Designing a minibinder against a fatty-acid-binding-protein domain from Spiruromorpha

Target, a cytosolic fatty-acid binding proteins domain-containing protein from Spiruromorpha: MKLNFSWLSSLLLLTLPYVLPTNFKKLPSVFFGKYTLKKSINLDEYLTARGYKWFTRRLILIASVTKIIREAASGLPSRYDMETLTWKKNVLYTDFTLGTSFLSSHLEDGLFNVTIDICEDGTVMTENVIRLENPEDNEMFRYTREDDYLIMRTTWKGVNAAGFYRKVCSYDRNNYAEFC
Binder, the 76-residue starting design: QKAGRYTNEEAIEILEELDAEVKAIIADGPLTDEQQAAIFERLARLLQNVEDPQDEEVKAAMVRIVERVEDSADDQ

Here is the predicted structure of the unmutated complex.
């Protein structure tokens, strides 16, 4: 009995997805959420070292900086979106995979090479931001989850800064914010 | 007495009036520290009381004032 080409092609297509595992890392779901800056350590000093002027710095510290981390709106597996919302400028990373760089704007002017990644034990999400025109301008932001906080840490020119972003809970009275 | 949030249209009107005041002051010379602090307090209060601080027109109006103030400080 002779197998036709179309039958063999169908069998090959059915087996390829099961043999080729996804190589994309997964971001732990504990990081997903909307978070609002509530408290900081040395953030004004950090922003000064970055060259922000006093008017811009003070407004950043007073206005609610919001960070959103979620599965990508595209619905593609192992893809994520991340937003940073400020009084001045918003930054949106869309459809990124962990460990793979992409070009983006950031809060400062210019174009940046950005990599979001997760450490081996899944406890630290990293954001590496490298200015394309000056790669010595290379920053690492480290994010951890503690209770209802997302804690962002960075170091620039000897200034160790932290931002404490509290998770925004549902206002649904049936949930009483217990389902953050 | 201030009781509620500004609509976005009200916030834009307030910011346009403030920017006109800032332009007029800068035309006479650099802003004093006291003037900068007063402008800051007005902007901060607006952000805390506007209906939608993420509205793009509100943010653009805020940015115009902040850039004018900060650029004036650089041009002395």
């Amino acid at each position: 009995m002779k197998l036709n080409f179309s039958w063999l092609s169908s069998l090959l297509l059915l087996t390829l997805p099961y043999v080729l595992p996804t190589n994309f890392k997964k971001l732990p779901s504990v990081f997903f959420g909307k978070y609002t800056l509530k408290k900081s350590i040395n953030l004004d000093e950090y922003l000064t070292a970055r060259g922000y002027k006093w008017f811009t710095r003070r407004l950043i510290l007073i206005a609610s900086v919001t960070k959103i981390i979620r599965e990508a709106a595209s619905g593609l597996p192992s893809r994520y979106d991340m937003e940073t919302l400020t009084w001045k400028k918003n930054v949106l990373y869309t459809d990124f995979t962990l460990g793979t760089s992409f070009l983006s704007s950031h809060l400062e002017d210019g174009l940046f090479n950005v990599t979001i990644d997760i450490c081996e034990d899944g406890t630290v999400m990293t954001e590496n931001v490298i200015r394309l025109e000056n790669p010595e301008d290379n920053e690492m932001f480290r994010y951890t989850r503690e209770d209802d906080y997302l804690i962002m840490r960075t170091t620039w020119k000897g200034v160790n800064a932290a931002g404490f972003y509290r998770k925004v809970c549902s206002y649904d009275r049936n949930n009483y914010a217990e389902f953050c | 007495q201030k009781a509620g949030r500004y609509t976005n249209e009200e916030a834009i009107e307030i910011l346009e009036e403030l920017d006109a005041e800032v332009k007029a002051i800068i035309a006479d010379g650099p802003l004093t520290d006291e003037q900068q602090a007063a402008i800051f307090e007005r902007l901060a209060r607006l952000l805390q009381n506007v209906e939608d601080p993420q509205d793009e027109e509100v943010k653009a109006a805020m940015v115009r004032i902040v850039e004018r103030v900060e650029d004036s400080a650089d041009d002395q």

Proteins of this family typically carry fatty acids and similar small lipids. Everything said here about structure or binding was computed, and nothing was measured at the bench.

The modelled site on the target combines a greasy helical face with a more polar rim. The helical residues are W54, F55, T56, R58, L59 and I62, with K53 just before them and A63 and S64 just after. Beside them lie V65, T66, L85 and N90 on strands, and the loop T86, W87, K88 and K89. Two binder helices and the loop between them cover this surface. From helix 2, Q36, I39, F40 and L43 face the target's helices. From helix 3, M62, V63, V66 and V69 add nonpolar contacts, K59 reaches the T86 to N90 stretch, and E70 and D74 sit near K53. Q54, in the connecting loop, hydrogen-bonds to the T86 backbone and to N90. Each trial below changed the best design so far, called the parent sequence.

Trial 1 combined D19L + Q48L + K59Q. D19 on helix 1 and Q48 on helix 2 had no steady contact with the target. K59 on helix 3 hydrogen-bonded to the T86 backbone and to N90, and packed on W87 and K88. The triple mutant outperformed the starting design in silico and became the parent sequence. Q59 kept all of those contacts and added K89, L48 only grazed I62, and the side chain of Q54 moved its hydrogen bonds to the backbones of S64 and L85. Removing a positive charge close to the target's K88 and K89 may have helped, but the three mutations were not separated.

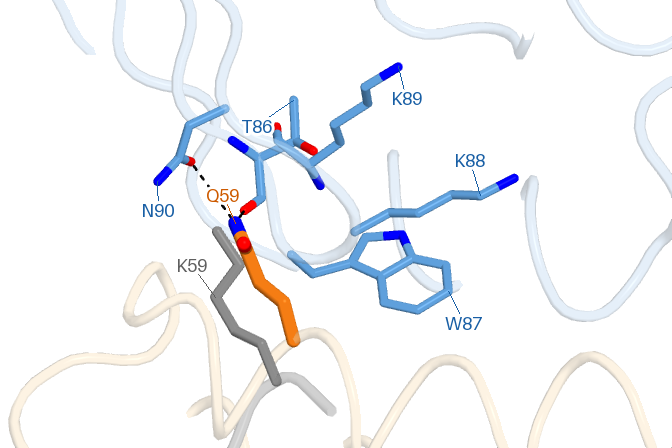
Close-up of K59Q, with the old side chain in gray, the new one in orange and target residues T86, W87, K88, K89 and N90 in blue. Only one of the repeated predictions is pictured each time, with dashes for its possible hydrogen bonds; a bond that most other predictions lack is treated as absent in the text.

Trial 2 made the single mutation Q59D, at the helix 3 position that touched T86, W87, K88, K89 and N90. It was predicted to diminish binding severely, and the parent sequence stayed as it was. D59 only brushed K88, and the binder's Q54 also lost its hydrogen bonds to S64 and L85. Aspartate is shorter than glutamine, so it probably could not span the same stretch; its negative charge, though near lysines, did not make up for that.

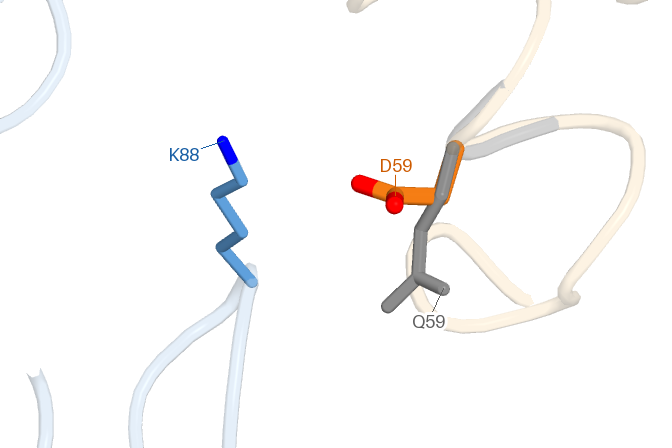
Close-up of Q59D, with the old binder laid onto the new pose and target residue K88 drawn.

Trial 3 combined L43E + L47F + E70P. On helix 2, L43 packed on F55 and L59, and L47 on W87. On helix 3, E70 packed on K53 and F55 and hydrogen-bonded to T56. The modelled interface deteriorated greatly, and the mutations were dropped. F47 packed on both A63 and W87, but E43 made only weak contacts and P70 made none. A charged residue on a greasy patch and a proline within a helix are both plausible causes, and the trial cannot tell them apart.

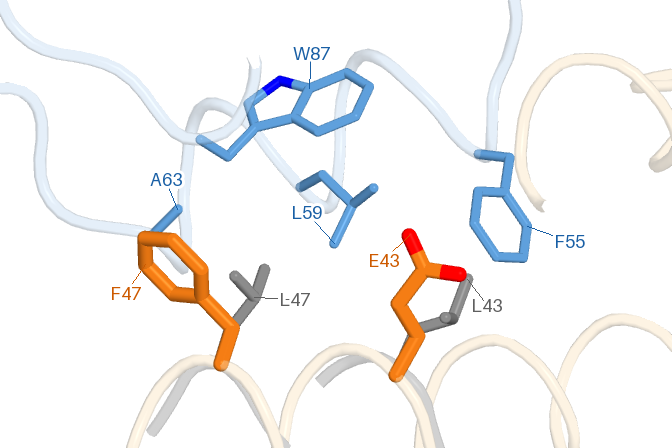
Close-up of L47F and L43E, with target residues F55, L59, A63 and W87 drawn.

Trial 4 returned to position 47 with L47Q alone, replacing a leucine that packed on W87. The mutant ranked level with the parent sequence, which was kept. Q47 packed on A63 instead of W87, and E70 gained a hydrogen bond to the F55 backbone. The position appears to tolerate a polar side chain of similar size.

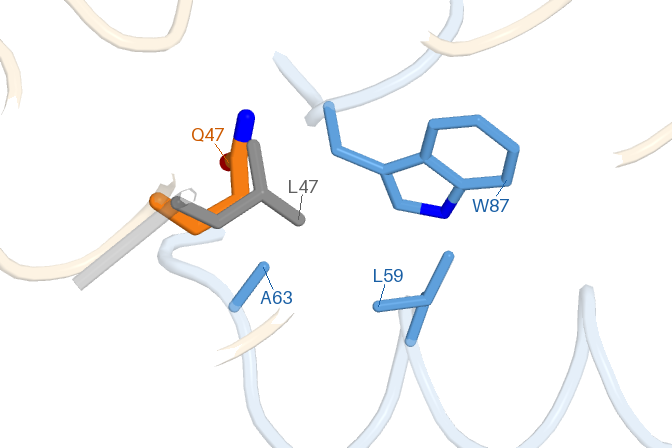
Close-up of L47Q, with target residues L59, A63 and W87 drawn.

Trial 5 combined Q54E + Q59K + M62I. Q54 packed on L85 and T86, its side chain hydrogen-bonded to the backbones of S64 and L85, and its own backbone bonded to N90. Q59 held the T86 to N90 stretch, and M62 on helix 3 packed on W87. The combination was expected to reduce affinity, and the parent sequence stayed. E54 kept only its packing on L85, K59 lost its packing on K88 and K89, and I62 still packed on W87. The lost contacts centre on positions 54 and 59, though the share of each mutation is unknown.

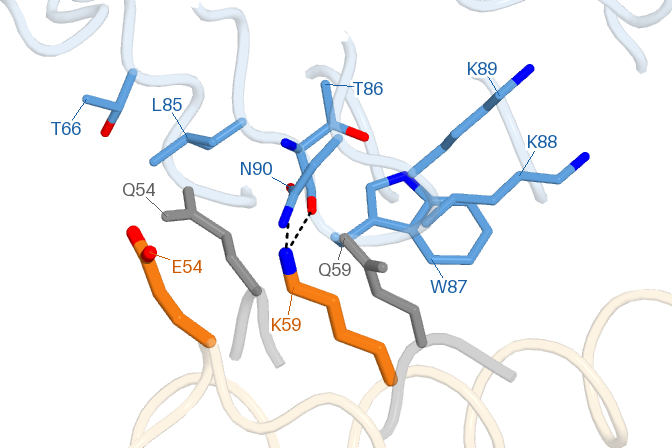
Close-up of Q59K and Q54E, with target residues T66, L85, T86, W87, K88, K89 and N90 drawn.

Trial 6 made F40Y, which adds a single hydroxyl to the helix 2 phenylalanine that packed on F55, R58, L59 and I62. It ranked far worse, and F40 was retained. The model gave no dependable placement for this variant, so its contacts cannot be read. One likely reason is the cost of burying a hydroxyl among mostly nonpolar neighbours.

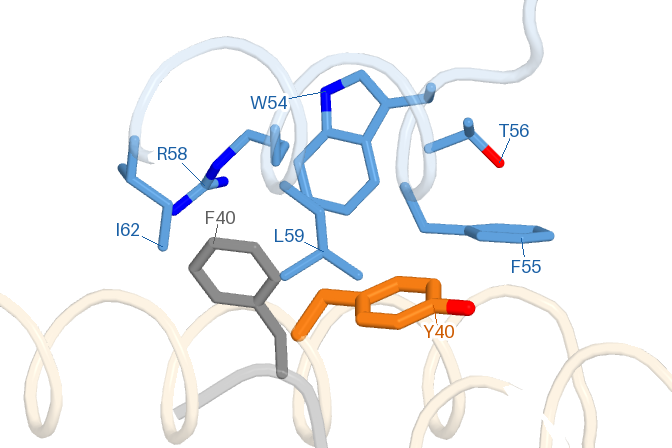
Close-up of F40Y, with target residues W54, F55, T56, R58, L59 and I62 drawn.

Trial 7 made I39L on helix 2, where the isoleucine packed on F55. The prediction was essentially unchanged, and the parent sequence was kept. L39 packed on F55 as well, while nearby L43 let go of L59 and E70 gained a hydrogen bond to the F55 backbone. The two side chains are equally greasy and alike in size, which fits the even result.

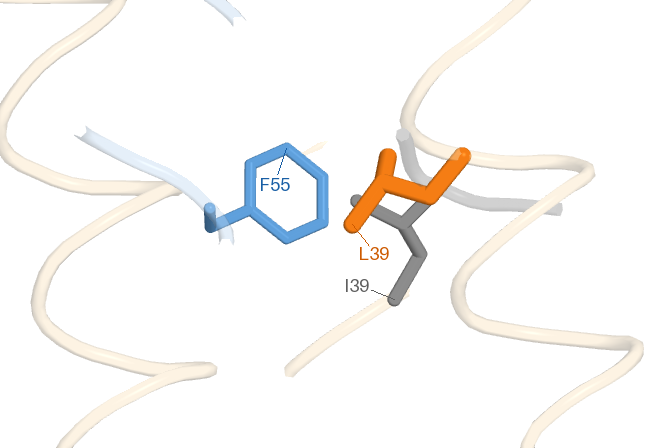
Close-up of I39L, with target residue F55 drawn.

Trial 8 combined A44G + Q59H + D74N. A44 on helix 2 lightly touched I62, Q59 held the T86 to N90 stretch, and D74 near the end of helix 3 formed a salt bridge with K53. The triple mutant underperformed by a wide margin in silico and was set aside. G44 lost its slight contact and N74 its salt bridge. H59 bonded to the backbones of T86 and K88 but no longer to N90, and Q54 lost its hydrogen bonds to S64 and L85. With so much changing together, the contacts do not single out a cause.

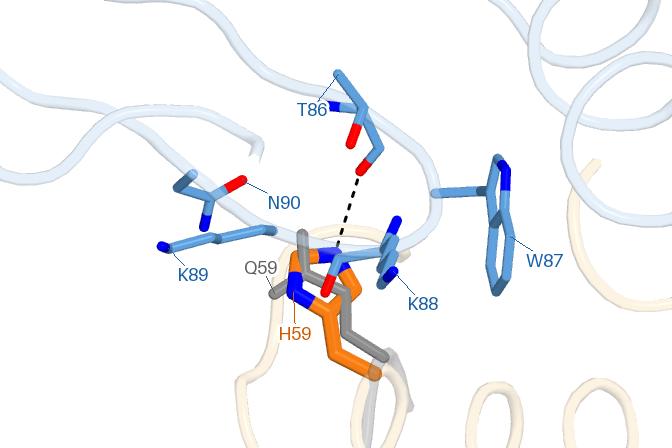
Close-up of Q59H, with target residues T86, W87, K88, K89 and N90 drawn.

Trial 9 made Q54Y in the connecting loop, where the glutamine touched S64, L85, T86 and N90. This mutation was predicted to boost binding, and Q54Y joined the parent sequence. Y54 kept the hydrogen bond to the S64 backbone and its own backbone bond to N90, gave up the bond to the L85 backbone, and gained both packing and a hydrogen bond with T66. Tyrosine probably suits the spot because it pairs a broad aromatic ring with a polar hydroxyl.

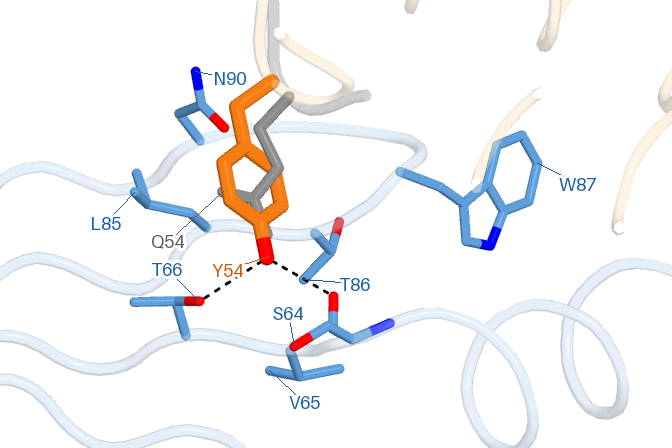
Close-up of Q54Y, with target residues S64, V65, T66, L85, T86, W87 and N90 drawn.

Trial 10 made Q59R, at the helix 3 glutamine that bonded to the T86 backbone and to N90 and packed on W87, K88 and K89. It ranked far worse than the parent sequence, which stayed unchanged. R59 still packed along the stretch and bonded to N90, but lost the T86 backbone, and Y54 lost its backbone bond to N90. Placing another positive charge beside K88 and K89 is the likeliest problem.

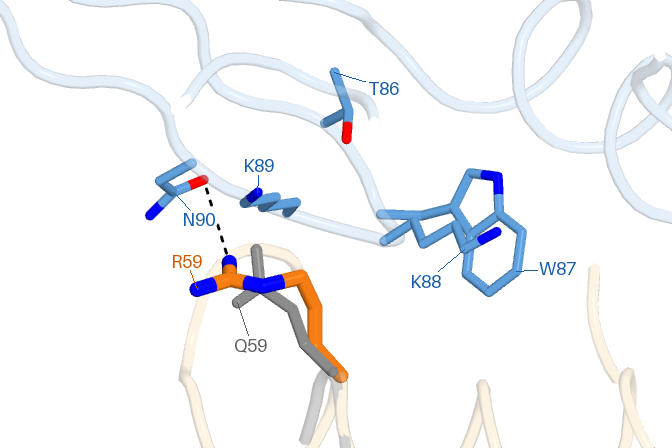
Close-up of Q59R, with target residues T86, W87, K88, K89 and N90 drawn.

Trial 11 combined L43I + V63P + E70A. L43 packed on F55 and L59, V63 on K88, and E70 on K53 and F55, with hydrogen bonds to T56 and the F55 backbone. Predicted binding fell sharply, and none of the three was carried forward. No reliable placement came out of the model, so there are no new contacts to interpret. Proline tends to disrupt a helix, which makes V63P a suspect, though not a proven one.

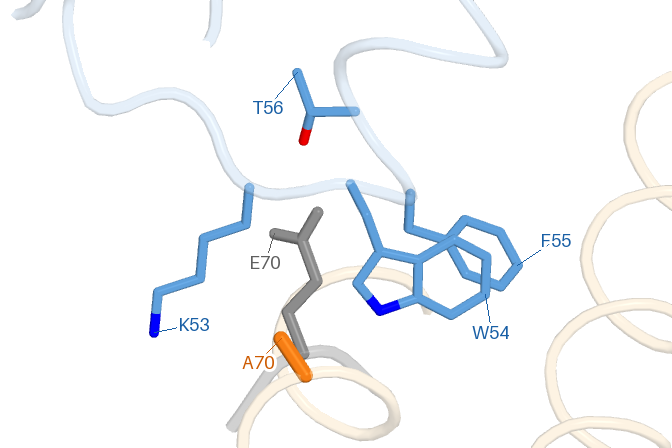
Close-up of E70A, with the variant laid onto the earlier design's pose and target residues K53, W54, F55 and T56 drawn.

Trial 12 made L46I on helix 2, at a position with no steady contact with the target. The mutant and the parent sequence ranked about equal, and L46 stayed. I46 did not touch the target either, although L48 now packed on I62. A swap between similar nonpolar residues away from the interface would be expected to matter little.

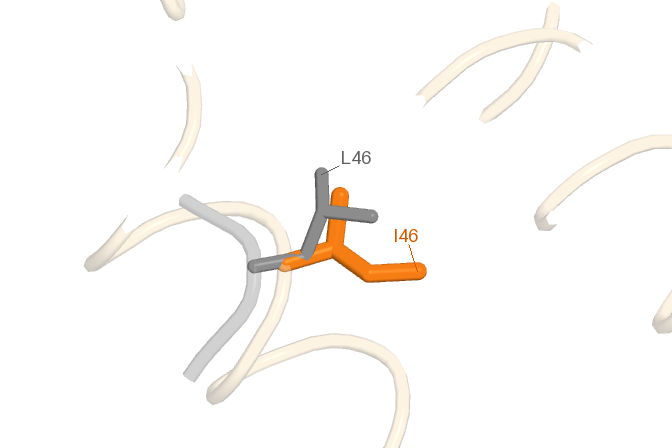
Close-up of L46I, where no target residue is close enough to be drawn.

Trial 13 combined F40Y + Q59H + M62F. F40 packed on F55, R58, L59 and I62, Q59 held the T86 to N90 stretch, and M62 packed on W87. The modelled interface became far poorer, and the parent sequence stood. Y40 reached W54, F55 and R58 but lost L59 and I62. H59 lost the T86 backbone and N90, while F62 still packed on W87. The result agrees with the earlier F40Y trial, but the other two mutations may have contributed.

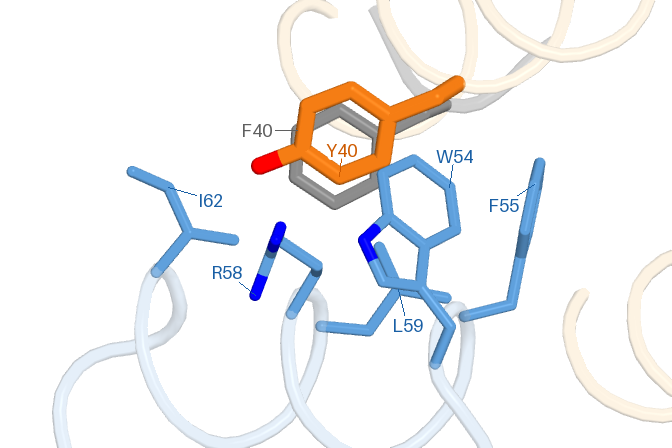
Close-up of F40Y, here made alongside Q59H and M62F, with target residues W54, F55, R58, L59 and I62 drawn.

Trial 14 made F40W, at the same helix 2 phenylalanine resting on F55, R58, L59 and I62. It was expected to enhance affinity, and F40W entered the parent sequence. W40 kept all of those contacts, added packing on W54 and hydrogen-bonded to the F55 backbone. The larger aromatic surface likely fills this greasy patch better, and its polar group finds a partner.

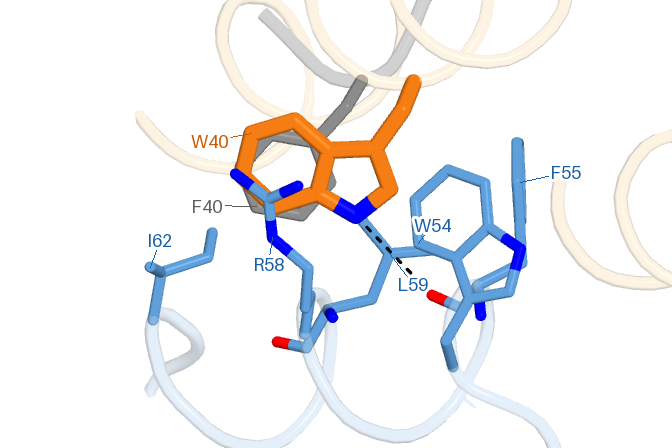
Close-up of F40W, with target residues W54, F55, R58, L59 and I62 drawn.

Trial 15 repeated I39L, now with W40 next door; I39 still packed on F55. This time the mutant ranked worse, and I39 was kept. L39 again packed on F55, but W40 lost its packing on W54 and its bond to the F55 backbone, and L48 lost I62. The penalty may therefore come through the neighbouring tryptophan rather than through position 39 itself.

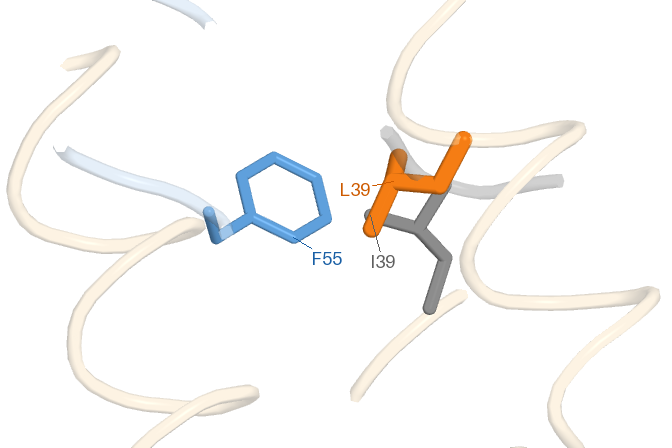
Close-up of I39L in the design carrying W40, with target residue F55 drawn.

Trial 16 made D74N alone, at the helix 3 aspartate that formed a salt bridge with K53. No real change in binding was predicted, and D74 stayed. N74 is uncharged and only skimmed K53, so this charge pair appears to contribute little in the model.

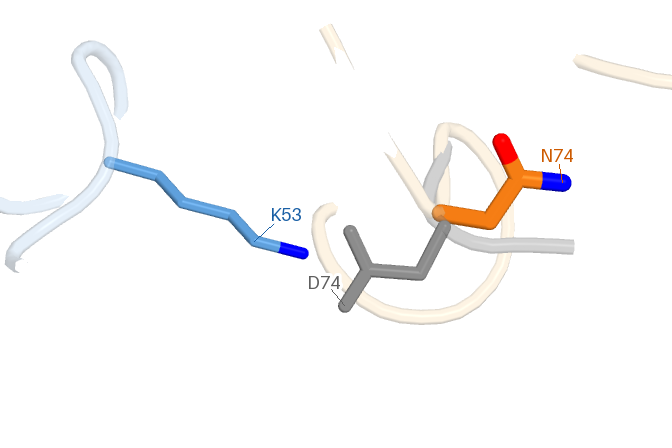
Close-up of D74N, with target residue K53 drawn.

Trial 17 made L48M on helix 2, where the leucine packed on I62. The two designs were on a par in silico, and L48 was kept. M48 had no steady contact with the target, which suggests that the touch on I62 was a minor one.

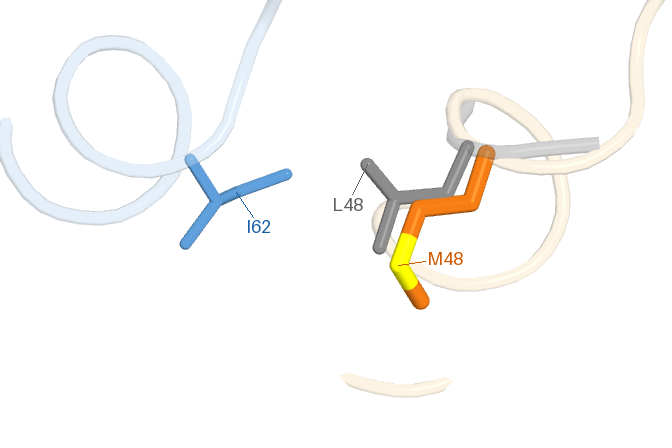
Close-up of L48M, with target residue I62 drawn.

The best design overall is therefore the parent sequence left by Trial 14, carrying D19L + Q48L + K59Q + Q54Y + F40W. It ranks far better than the starting design, and its modelled interface is a confident one.

Best design: QKAGRYTNEEAIEILEELLAEVKAIIADGPLTDEQQAAIWERLARLLLNVEDPYDEEVQAAMVRIVERVEDSADDQ

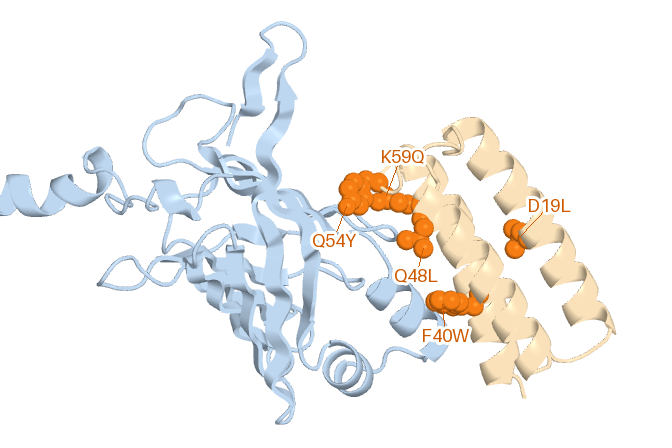
The whole final complex, with the target in pale blue, the binder in pale orange and the side chains that differ from the start as orange spheres.

What do the predictions favor against this target? At position 40, facing W54, F55, R58, L59 and I62, they favor a large, mostly nonpolar aromatic: tryptophan ranked above phenylalanine, and tyrosine did badly both alone and in combination. At position 54, beside S64, T66, L85 and T86, tyrosine ranked above glutamine; glutamate appeared only within a losing combination.

Position 59 favors a neutral side chain long enough to reach the T86 backbone and N90. Glutamine served best, while aspartate and arginine each ranked far worse alone. Lysine and histidine fared poorly only alongside other mutations, so the case against them is weaker. Extra positive charge near K88 and K89 is best avoided.

Around these positions, the binder's I39, L43, M62, V63, V66 and V69 supply nonpolar contacts to F55, L59, W87 and K88. I39 is worth keeping once W40 is present. Changes at L43, V63 and E70 came only in losing combinations, so their individual weight is unknown, but a proline within helix 3 was present in two of the heavy losses and is a sensible thing to avoid. Positions 46, 47, 48 and 74 each accepted a single substitution with little predicted effect, which leaves some freedom there. D19L and Q48L were never tested apart from K59Q, so their own value remains open.